# Fitting a nanobody to a rhodanese domain-containing protein

How can one binder satisfy a surface that is both oily and charged? This site on a rhodanese domain-containing protein from Bacillota sets aromatic and aliphatic side chains beside acidic and basic ones, with loop backbone available for hydrogen bonding. Covering nonpolar groups generally pays, while covering polar ones costs them their water unless the binder supplies a partner.

All structures and outcomes here are computed, and none of these binders has been made or tested.

Target sequence: MNLFNLFRHPKPLENLSPQDISEKWNESPKPVILDVRTQMEYQSGHIEGAKSFPWGQEKEVASQYSADTPLILICKTGHRSQAAANTLLKLGFKKLSHLEGGMDRWKKEGFPTE

Starting nanobody: QVQLVETGGGLVQPGGSLRLSCTASGFTFDDYLDNWVRQAPGKGLEWLSGIFWDGSYTYYADSVKGRFTISRDNAKNTLYLQMNSLQPDDTAVYFCAKLDLSVPPYGGGELRVIWGQGTQVTVSS

Folding the sequences together gives this model.
């Protein structure tokens, strides 16, 4: 595996803004949001309802969610969420999006954390 | 600017062990992934292992899992790769690489990587 391909933005991965995620959170059914930062980063503040699956735990994600489940991936800046998306695509997930700019952007634009 | 220097390469017999070091100097990123990558003669780059800036998680390619161990010494700003049970097909130039995770990848293709110059490992009788 080439290092550049590991973190490369995969073509099927949809980019979302913080506003896009906030709007989706107001819909039914609510989106499944996965935070792929470290556990310490997650506990220091995360998006409401996000579940912690640190990067490298994509097989655990696959054990808990069907491949048809739409997933929103969150990391600090966007790199780890792109890498997680690459792995989840190989595991058969089809409906992947991530927060472009990560939690840094989320916080900078004033969106709430829990 | 970050500069990376690898040391510890050399000639080793099959079944032997070697420890590579990568010392960083200059400005460092707040959030990064340290990596070992190798390039065998006539082949492309092969990612081997990675470790986060805080040592929280380590990752290995299947080809080296169980034989290689990545670690860090934060006081010395040094990344290590302990290589055991070396075989002739481990012969390669080994690079450390520091991946900047602190700057968003806007535009979907920008990946900032600082590379060392590499150290040769040769496994031969």
């Amino acid at each position: 595996m080439n290092l550049f391909n590991l973190f490369r933005h995969p073509k099927p991965l949809e980019n979302l803004s913080p506003q896009d995620i906030s709007e989706k959170w107001n819909e039914s059914p609510k989106p499944v949001i996965l935070d792929v930062r470290t556990q310490m980063e997650y506990q220091s503040g995360h998006i409401e309802g996000a579940k912690s699956f640190p990067w490298g735990q994509e097989k655990e994600v696959a054990s808990q969610y069907s491949a048809d489940t739409p997933l929103i991936l969150i990391c600090k800046t966007g790199h780890r969420s792109q890498a997680a998306a690459n792995t989840l695509l190989k595991l058969g997930f089809k409906k992947l999006s991530h927060l472009e700019g990560g939690m840094d952007r989320w916080k900078k634009e004033g969106f709430p954390t829990e | 600017q970050v500069q990376l220097v690898e040391t510890g390469g050399g000639l080793v017999q099959p079944g032997g062990s070697l420890r590579l070091s990568c010392t960083a100097s200059g400005f460092t990123f707040d959030d990064y992934l340290d990596n070992w990558v190798r390039q065998a003669p006539g082949k492309g780059l092969e990612w081997l292992s990675g470790i986060f800036w805080d040592g929280s998680y380590t990752y290995y390619a299947d080809s080296v899992k169980g034989r290689f161990t990545i670690s860090r010494d934060n006081a010395k700003n040094t990344l290590y790769l302990q290589m055991n049970s070396l075989q002739p097909d481990d012969t390669a130039v080994y690079f450390c690489a520091k991946l900047d995770l602190s700057v968003p990848p806007y535009g979907g293709g920008e990946l900032r990587v600082i590379w060392g110059q590499g150290t040769q490992v040769t496994v031969s009788s």

Numbering runs sequentially along each chain and follows no antibody scheme. Each variant is built on, and compared with, the best design so far, called the incumbent. Edits are always to the binder.

## Val103Leu

Val103, in CDR3, hydrogen-bonds through its backbone to target His79. Is Val103Leu a gain or a loss for binding?

Result: Seemingly neither; the prediction is a wash, and the starting design stays. Leucine keeps the same hydrogen bond, which suggests that its extra carbon finds nothing useful to do.

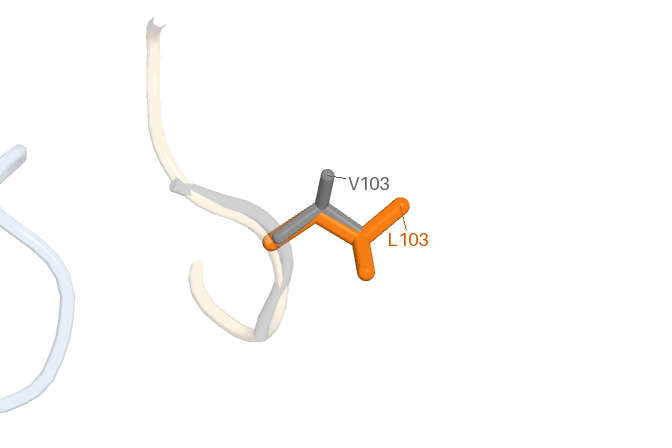
Val103Leu is shown with the old side chain gray and the new one orange; target residues, blue in these close-ups, are here too distant to be drawn. Each close-up shows one of several predicted models, with close polar atoms joined by dashes; the discussion ignores those that don't recur across predictions.

## Asn35Ser

Asn35, in CDR1, only grazes target Leu3. What's the verdict on Asn35Ser?

Result: Favourable: predicted binding improves, and this variant becomes the incumbent. Serine also just grazes Leu3. Elsewhere, binder Trp47 gains packing against target Leu6, while binder Tyr59 loses its hold on target Trp55 and binder Leu111 leaves target Phe4. The smaller residue may let the interface resettle, but its own contact does not explain the gain.

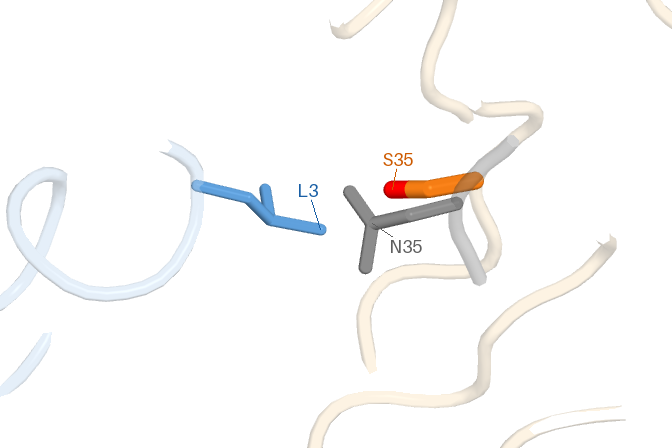
Asn35Ser is shown beside target Leu3.

## Asp31Ile/Pro105Thr

Asp31, in CDR1, packs against target Lys76 and forms a salt bridge with it, but lies near the like charge of target Glu41. Pro105, in CDR3, rests on target Gly78, His79 and Gln82. Is Asp31Ile/Pro105Thr better, worse or the same as the incumbent?

Result: Better, by prediction, and both edits carry forward. Ile31 keeps the Lys76 packing without a charge. Thr105 still rests on Gly78 and His79, and adds hydrogen bonds to the backbone of target Thr77 and Gly101. Binder Tyr106 reaches target Arg105, while binder Trp47 leaves target Leu6.

Threonine offers a backbone NH and a hydroxyl, both absent from proline, which plausibly suit this target loop. Relief of charge repulsion could also help, and neither edit can be credited alone.

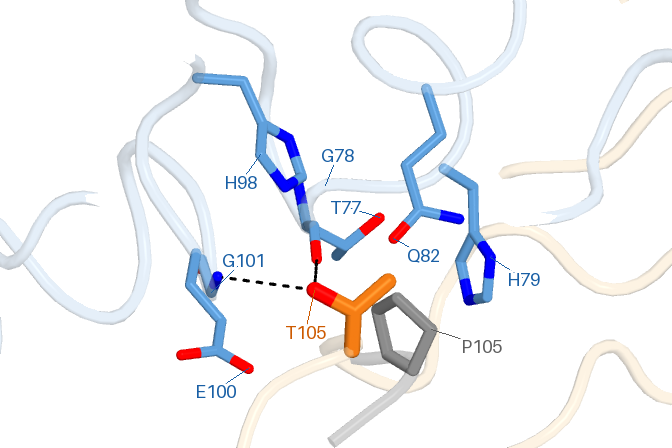
Pro105Thr is shown with target residues including Thr77, Gly78, His79 and Gly101.

## Tyr57Trp

Tyr57, in CDR2, lies against target Trp55. What would you expect Tyr57Trp to do to binding, if anything?

Result: Weaken it, according to the prediction, so tyrosine stays. Tryptophan still meets Trp55, and binder Ser35 and Trp47 gain packing on target Leu3 and Leu6, respectively. However, binder Trp53 loses target Thr38 and Glu41, so the larger ring may unsettle its own loop.

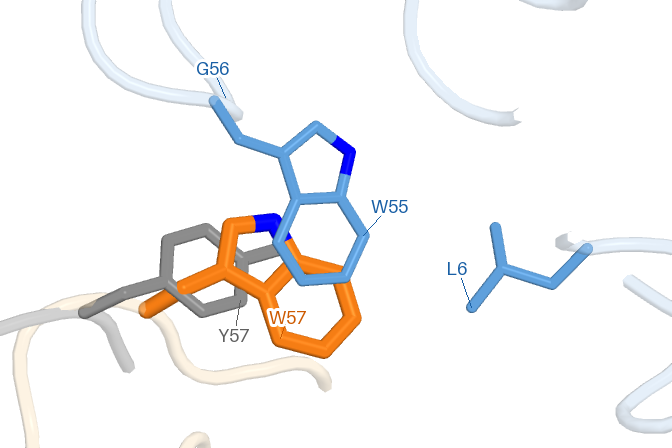
Tyr57Trp is shown with target Leu6, Trp55 and Gly56.

## Tyr59Asn

Tyr59, in CDR2, now merely brushes target Met1. If the binder carried Tyr59Asn, would binding get stronger?

Result: No, it is predicted to weaken greatly, and the edit is dropped. Asparagine makes no lasting target contact. Losing so faint a touch does not explain the size of the effect; perhaps the ring supports neighbouring binder residues.

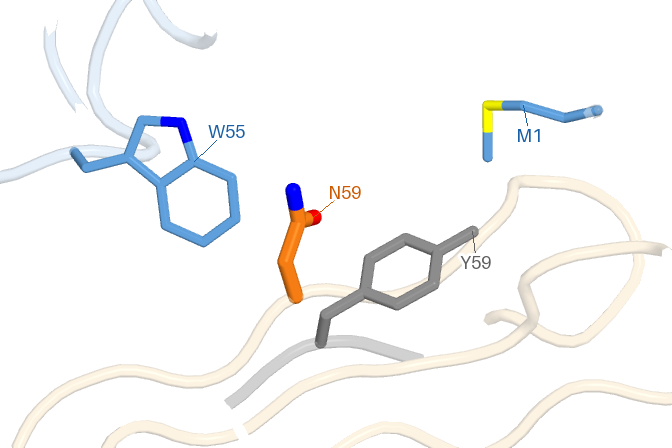
Tyr59Asn is shown with target Met1 and Trp55.

## Leu111Lys

Leu111, in CDR3, packs against target Phe7 and His79. In your view, is Leu111Lys a gain or a loss?

Result: A predicted loss, so leucine stays. Lysine finds no steady partner on the target, and binder Leu99 loses target Leu3. A charged tip probably prefers water to the ring surfaces that leucine covers.

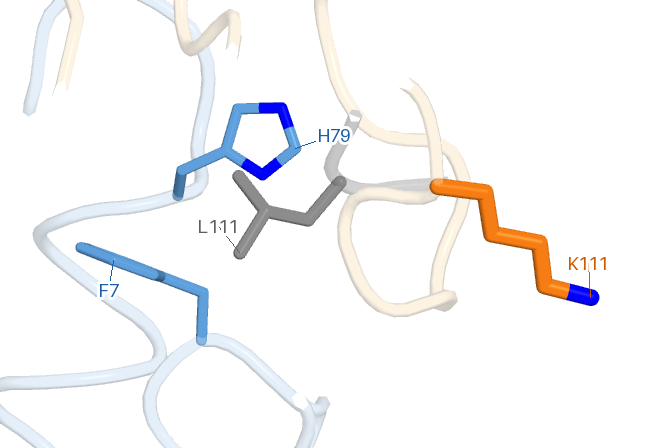
Leu111Lys is shown with target Phe7 and His79.

## Phe52Leu

Phe52, in CDR2, contacts target Thr38, Trp55 and Arg80. What's the verdict on Phe52Leu?

Result: Favourable: computed binding improves, and Leu52 joins the incumbent. Leucine keeps only the Trp55 contact, while binder Trp47 regains target Leu6. A smaller hydrophobic side chain may let the surfaces seat more comfortably, even though it touches less.

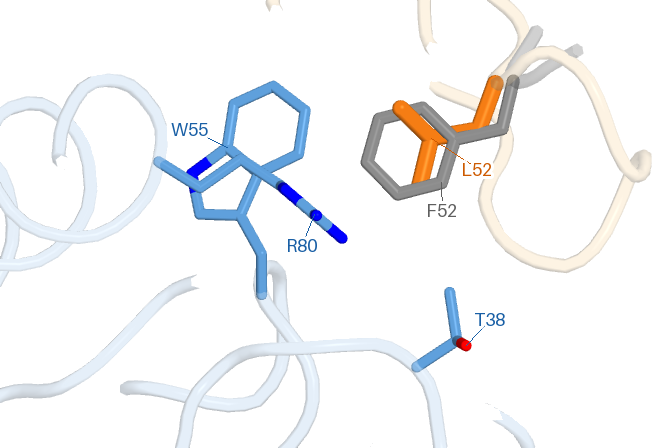
Phe52Leu is shown with target Thr38, Trp55 and Arg80.

## Ser35Tyr/Pro104Ser

Ser35 scarcely reaches target Leu3, while Pro104, in CDR3, sits against target Thr77 and Gly101. Is Ser35Tyr/Pro104Ser better, worse or the same as the incumbent?

Result: Worse in predicted binding, and neither edit is kept. Tyr35 packs against Leu3, but Ser104 only skims the target. Binder Tyr106 gains packing on target Glu100 as binder Gly107 loses its backbone hydrogen bond there. Binder Leu101 and Trp115 lose target His79 and Phe4, respectively. Crowding at position 35 or a looser CDR3 could be responsible.

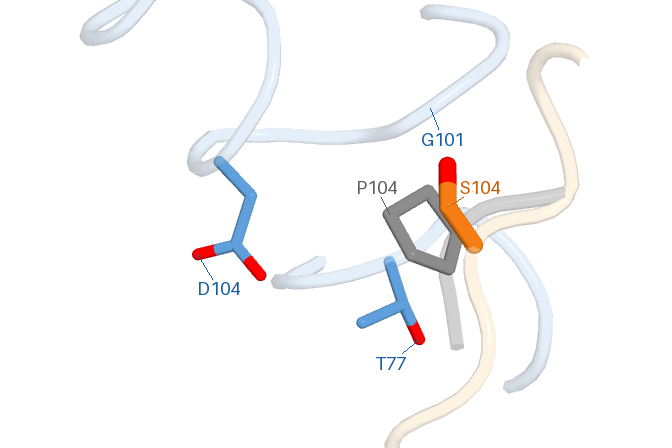
Pro104Ser is shown with target Thr77, Gly101 and Asp104.

## Val103Tyr/Leu111His

Both CDR3 residues meet target His79, Val103 by a backbone hydrogen bond and Leu111 by packing that extends to target Phe7. What would you expect Val103Tyr/Leu111His to do to binding?

Result: Weaken it sharply, by prediction, so the incumbent stands. Both positions keep their contacts. Tyr103 adds packing on His79, and His111 hydrogen-bonds to His79 and the Phe7 backbone. Yet binder Leu101 loses target Arg80, and binder Pro104 loses target Thr77. The added contacts may come at the expense of the loop's overall fit, with either edit the possible cause.

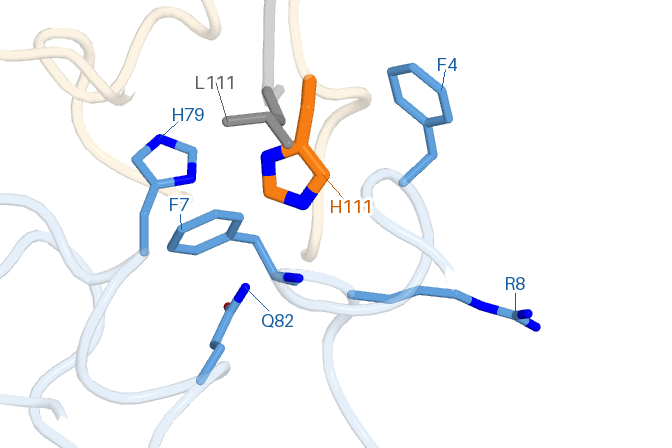
Leu111His is shown with target Phe4, Phe7, Arg8, His79 and Gln82.

## Ser56Arg/Leu101Arg

Ser56, in CDR2, lightly touches target Thr38. Leu101, in CDR3, nestles among target Phe7, His79 and Arg80, and its backbone hydrogen-bonds to target Thr77. Would Ser56Arg/Leu101Arg make binding stronger?

Result: No, modelled binding is far weaker, and both edits are discarded. The binder cannot be placed reliably, so there are no new contacts to read. Arginine at 101 might be repelled by target Arg80, although the edits are not separated.

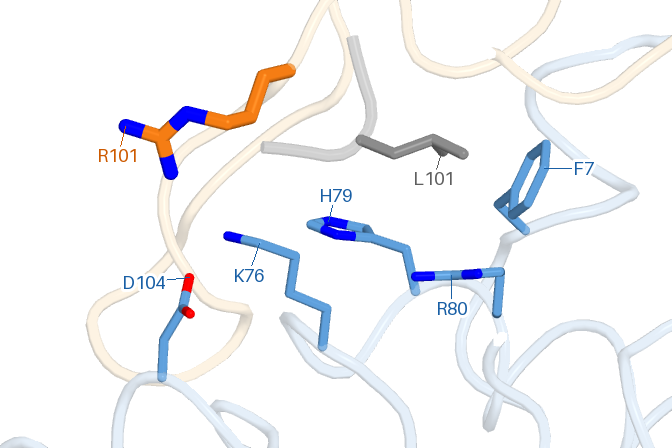
Leu101Arg is shown with target Phe7, Lys76, His79, Arg80 and Asp104.

## Ser35Asn

Ser35 has only marginal contact with target Leu3, and this edit restores the starting CDR1 residue. Is Ser35Asn a gain or a loss?

Result: Seemingly neither; predicted binding is about the same, and serine stays. Asparagine now packs against Leu3 without evident benefit. Serine's earlier advantage may depend on surroundings that have since been edited.

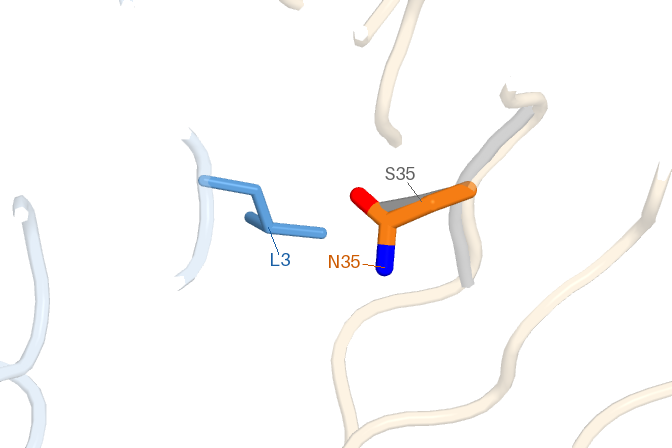
Ser35Asn is shown beside target Leu3.

## Ile31Glu/Ser35Trp

In CDR1, Ile31 leans on target Lys76 and Ser35 grazes target Leu3. What's the verdict on Ile31Glu/Ser35Trp?

Result: Unfavourable, with much weaker predicted binding, so the incumbent remains. Glu31 keeps the packing and adds a salt bridge to Lys76, while Trp35 meets target Met1 and Leu3. Binder Trp47 and Leu111 lose target Leu6 and His79, respectively. Tryptophan may wedge the surfaces apart, or the salt bridge may not repay the cost of taking glutamate out of water.

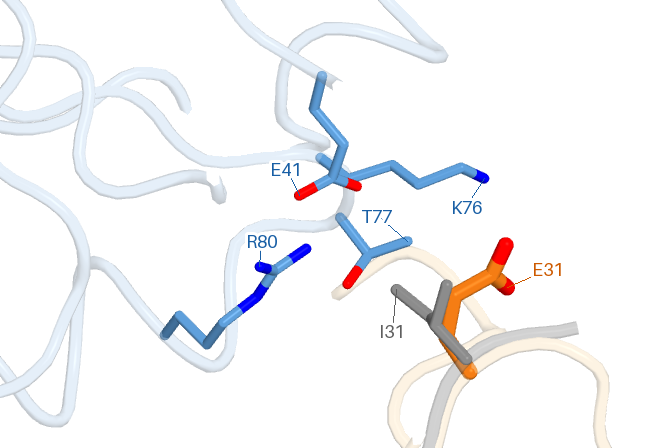
Ile31Glu is shown with target Glu41, Lys76, Thr77 and Arg80.

## Ile31Arg/Glu110Asn

Ile31 packs against target Lys76, and Glu110, in CDR3, just brushes target His79. Is Ile31Arg/Glu110Asn better, worse or the same as the incumbent?

Result: Worse, as computed, and neither edit carries forward. Arg31 forms a salt bridge with target Glu41 but presses against the like-charged Lys76. Asn110 has no stable contact. Despite some new packing elsewhere, binder Pro104 leaves target Thr77 and Gly101, and binder Gly107 loses its hydrogen bond to target Glu100. Repulsion at position 31 and a disturbed CDR3 are both plausible causes.

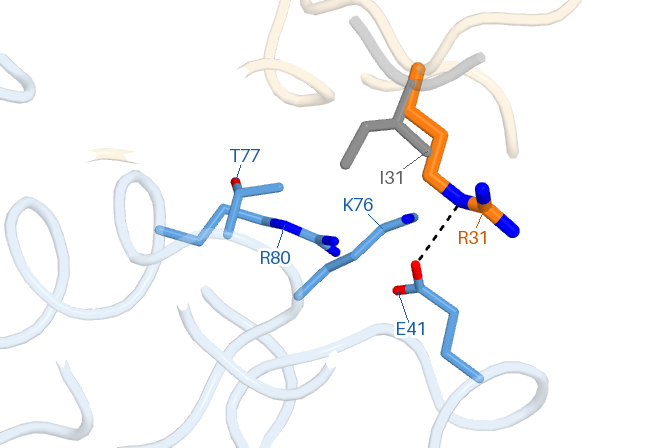
Ile31Arg is shown with target Glu41, Lys76, Thr77 and Arg80.

## Leu101Tyr/Leu111Arg

These CDR3 leucines both cover target Phe7 and His79, and Leu101 also engages target Arg80 and Thr77. What would you expect Leu101Tyr/Leu111Arg to do to binding?

Result: Weaken it severely, the prediction says, so both leucines stay. No dependable binding arrangement emerges. Added bulk, added charge or both may spoil their shared patch.

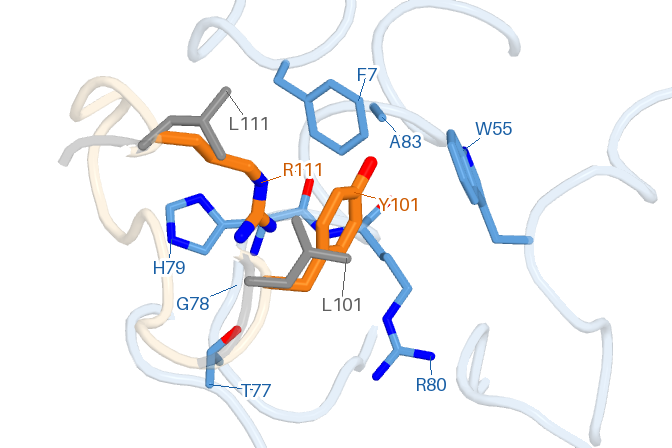
Leu101Tyr/Leu111Arg is laid onto the earlier design's pose, with target residues including Phe7, Trp55, His79 and Arg80.

## Ser102His

Ser102, in CDR3, makes glancing contact with target Thr77 and Asp104. If the binder carried Ser102His, would binding get stronger?

Result: No, it is expected to become far weaker, and serine is retained. Histidine touches the same residues just as lightly, so the contacts offer no explanation. The loop may need a small residue here to hold its shape.

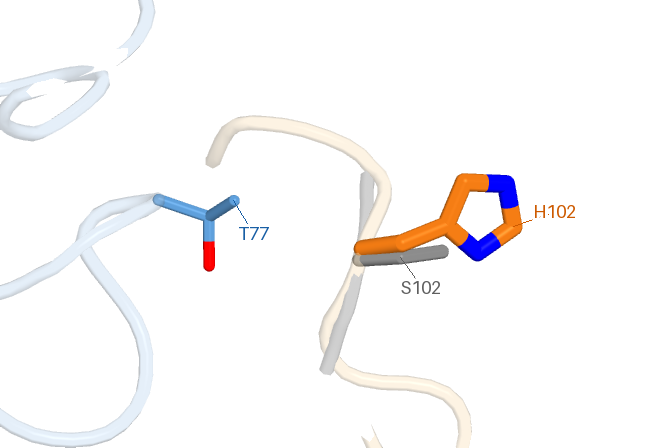
Ser102His is shown beside target Thr77.

## Leu101Tyr

Leu101 lies against target Phe7, His79 and Arg80, with its backbone bonded to target Thr77. Is Leu101Tyr, on its own, a gain or a loss?

Result: A large predicted loss, leaving the incumbent in place. The binder's position on the target is again uncertain. This edit therefore suffices without Leu111Arg, probably because a rigid, polar-tipped ring cannot fit where leucine does.

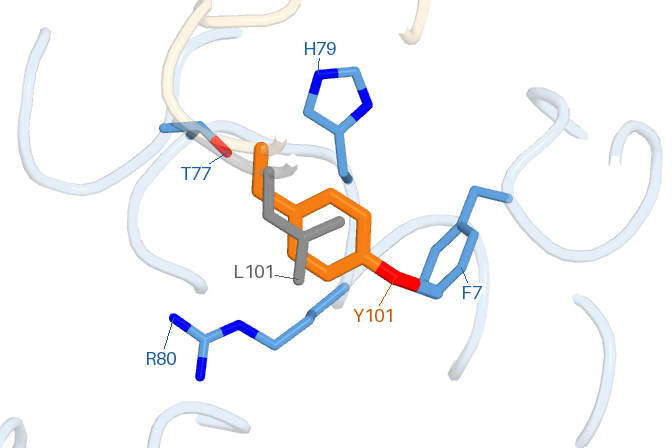
Leu101Tyr is shown with target Phe7, Thr77, His79 and Arg80.

## Val103Gly

Val103 meets target His79 through a backbone hydrogen bond. What's the verdict on Val103Gly, which removes this CDR3 side chain?

Result: Unfavourable, with weaker computed binding, so valine stays. The hydrogen bond survives, and binder Thr105 and Tyr106 gain some packing. However, binder Pro104 loses target Thr77 and Gly101, and binder Gly107 loses its bond to target Glu100. Since leucine is tolerated here, glycine's flexibility is a likely cause.

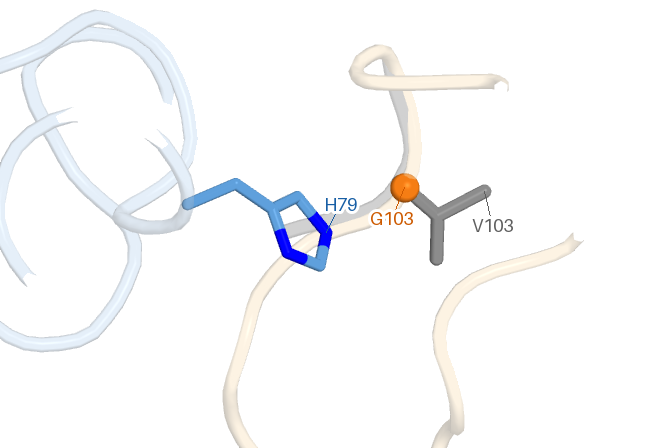
Val103Gly is shown beside target His79.

## What this target wants from a binder

The best design overall is Asp31Ile/Asn35Ser/Phe52Leu/Pro105Thr. It is predicted to bind far better than the start, and its interface is modelled with confidence.

Final nanobody: QVQLVETGGGLVQPGGSLRLSCTASGFTFDIYLDSWVRQAPGKGLEWLSGILWDGSYTYYADSVKGRFTISRDNAKNTLYLQMNSLQPDDTAVYFCAKLDLSVPTYGGGELRVIWGQGTQVTVSS

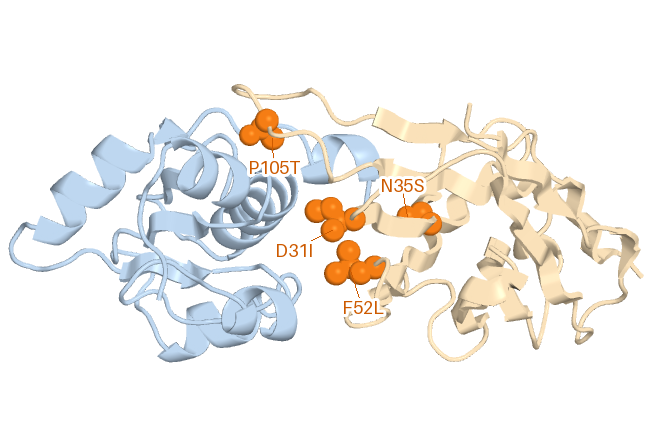
The whole final complex is shown with the target pale blue, the binder pale orange and the side chains that differ from the start as orange spheres.

The predictions favour hydrophobic cover for the target's oily N-terminal stretch and Trp55. Binder Leu33, Leu99, Leu101 and Leu111 surround target Phe7, while framework Trp47 and Trp115 together cover target Met1, Leu3, Phe4 and Leu6. In CDR2, Trp53 spans target Thr38, Glu41 and Arg80, and the preferred residues among those tried are leucine at 52 and tyrosine at 57 and 59.

Against the target's loops, they favour backbone hydrogen bonding from a well-shaped CDR3, with a small Ser102, valine or leucine at 103, then Pro104, Thr105 and Gly107. Beside the opposite charges of target Glu41 and Lys76, they lean toward an uncharged residue at binder position 31. The evidence for positions 31, 104 and 105 comes only from paired edits.

They argue against tyrosine at 101, histidine at 102, glycine at 103, lysine at 111, tryptophan at 57 and asparagine at 59, and less certainly against large rings at 35. Here, a new salt bridge or hydrogen bond does not guarantee better predicted binding, so check what the rest of the interface gives up for it.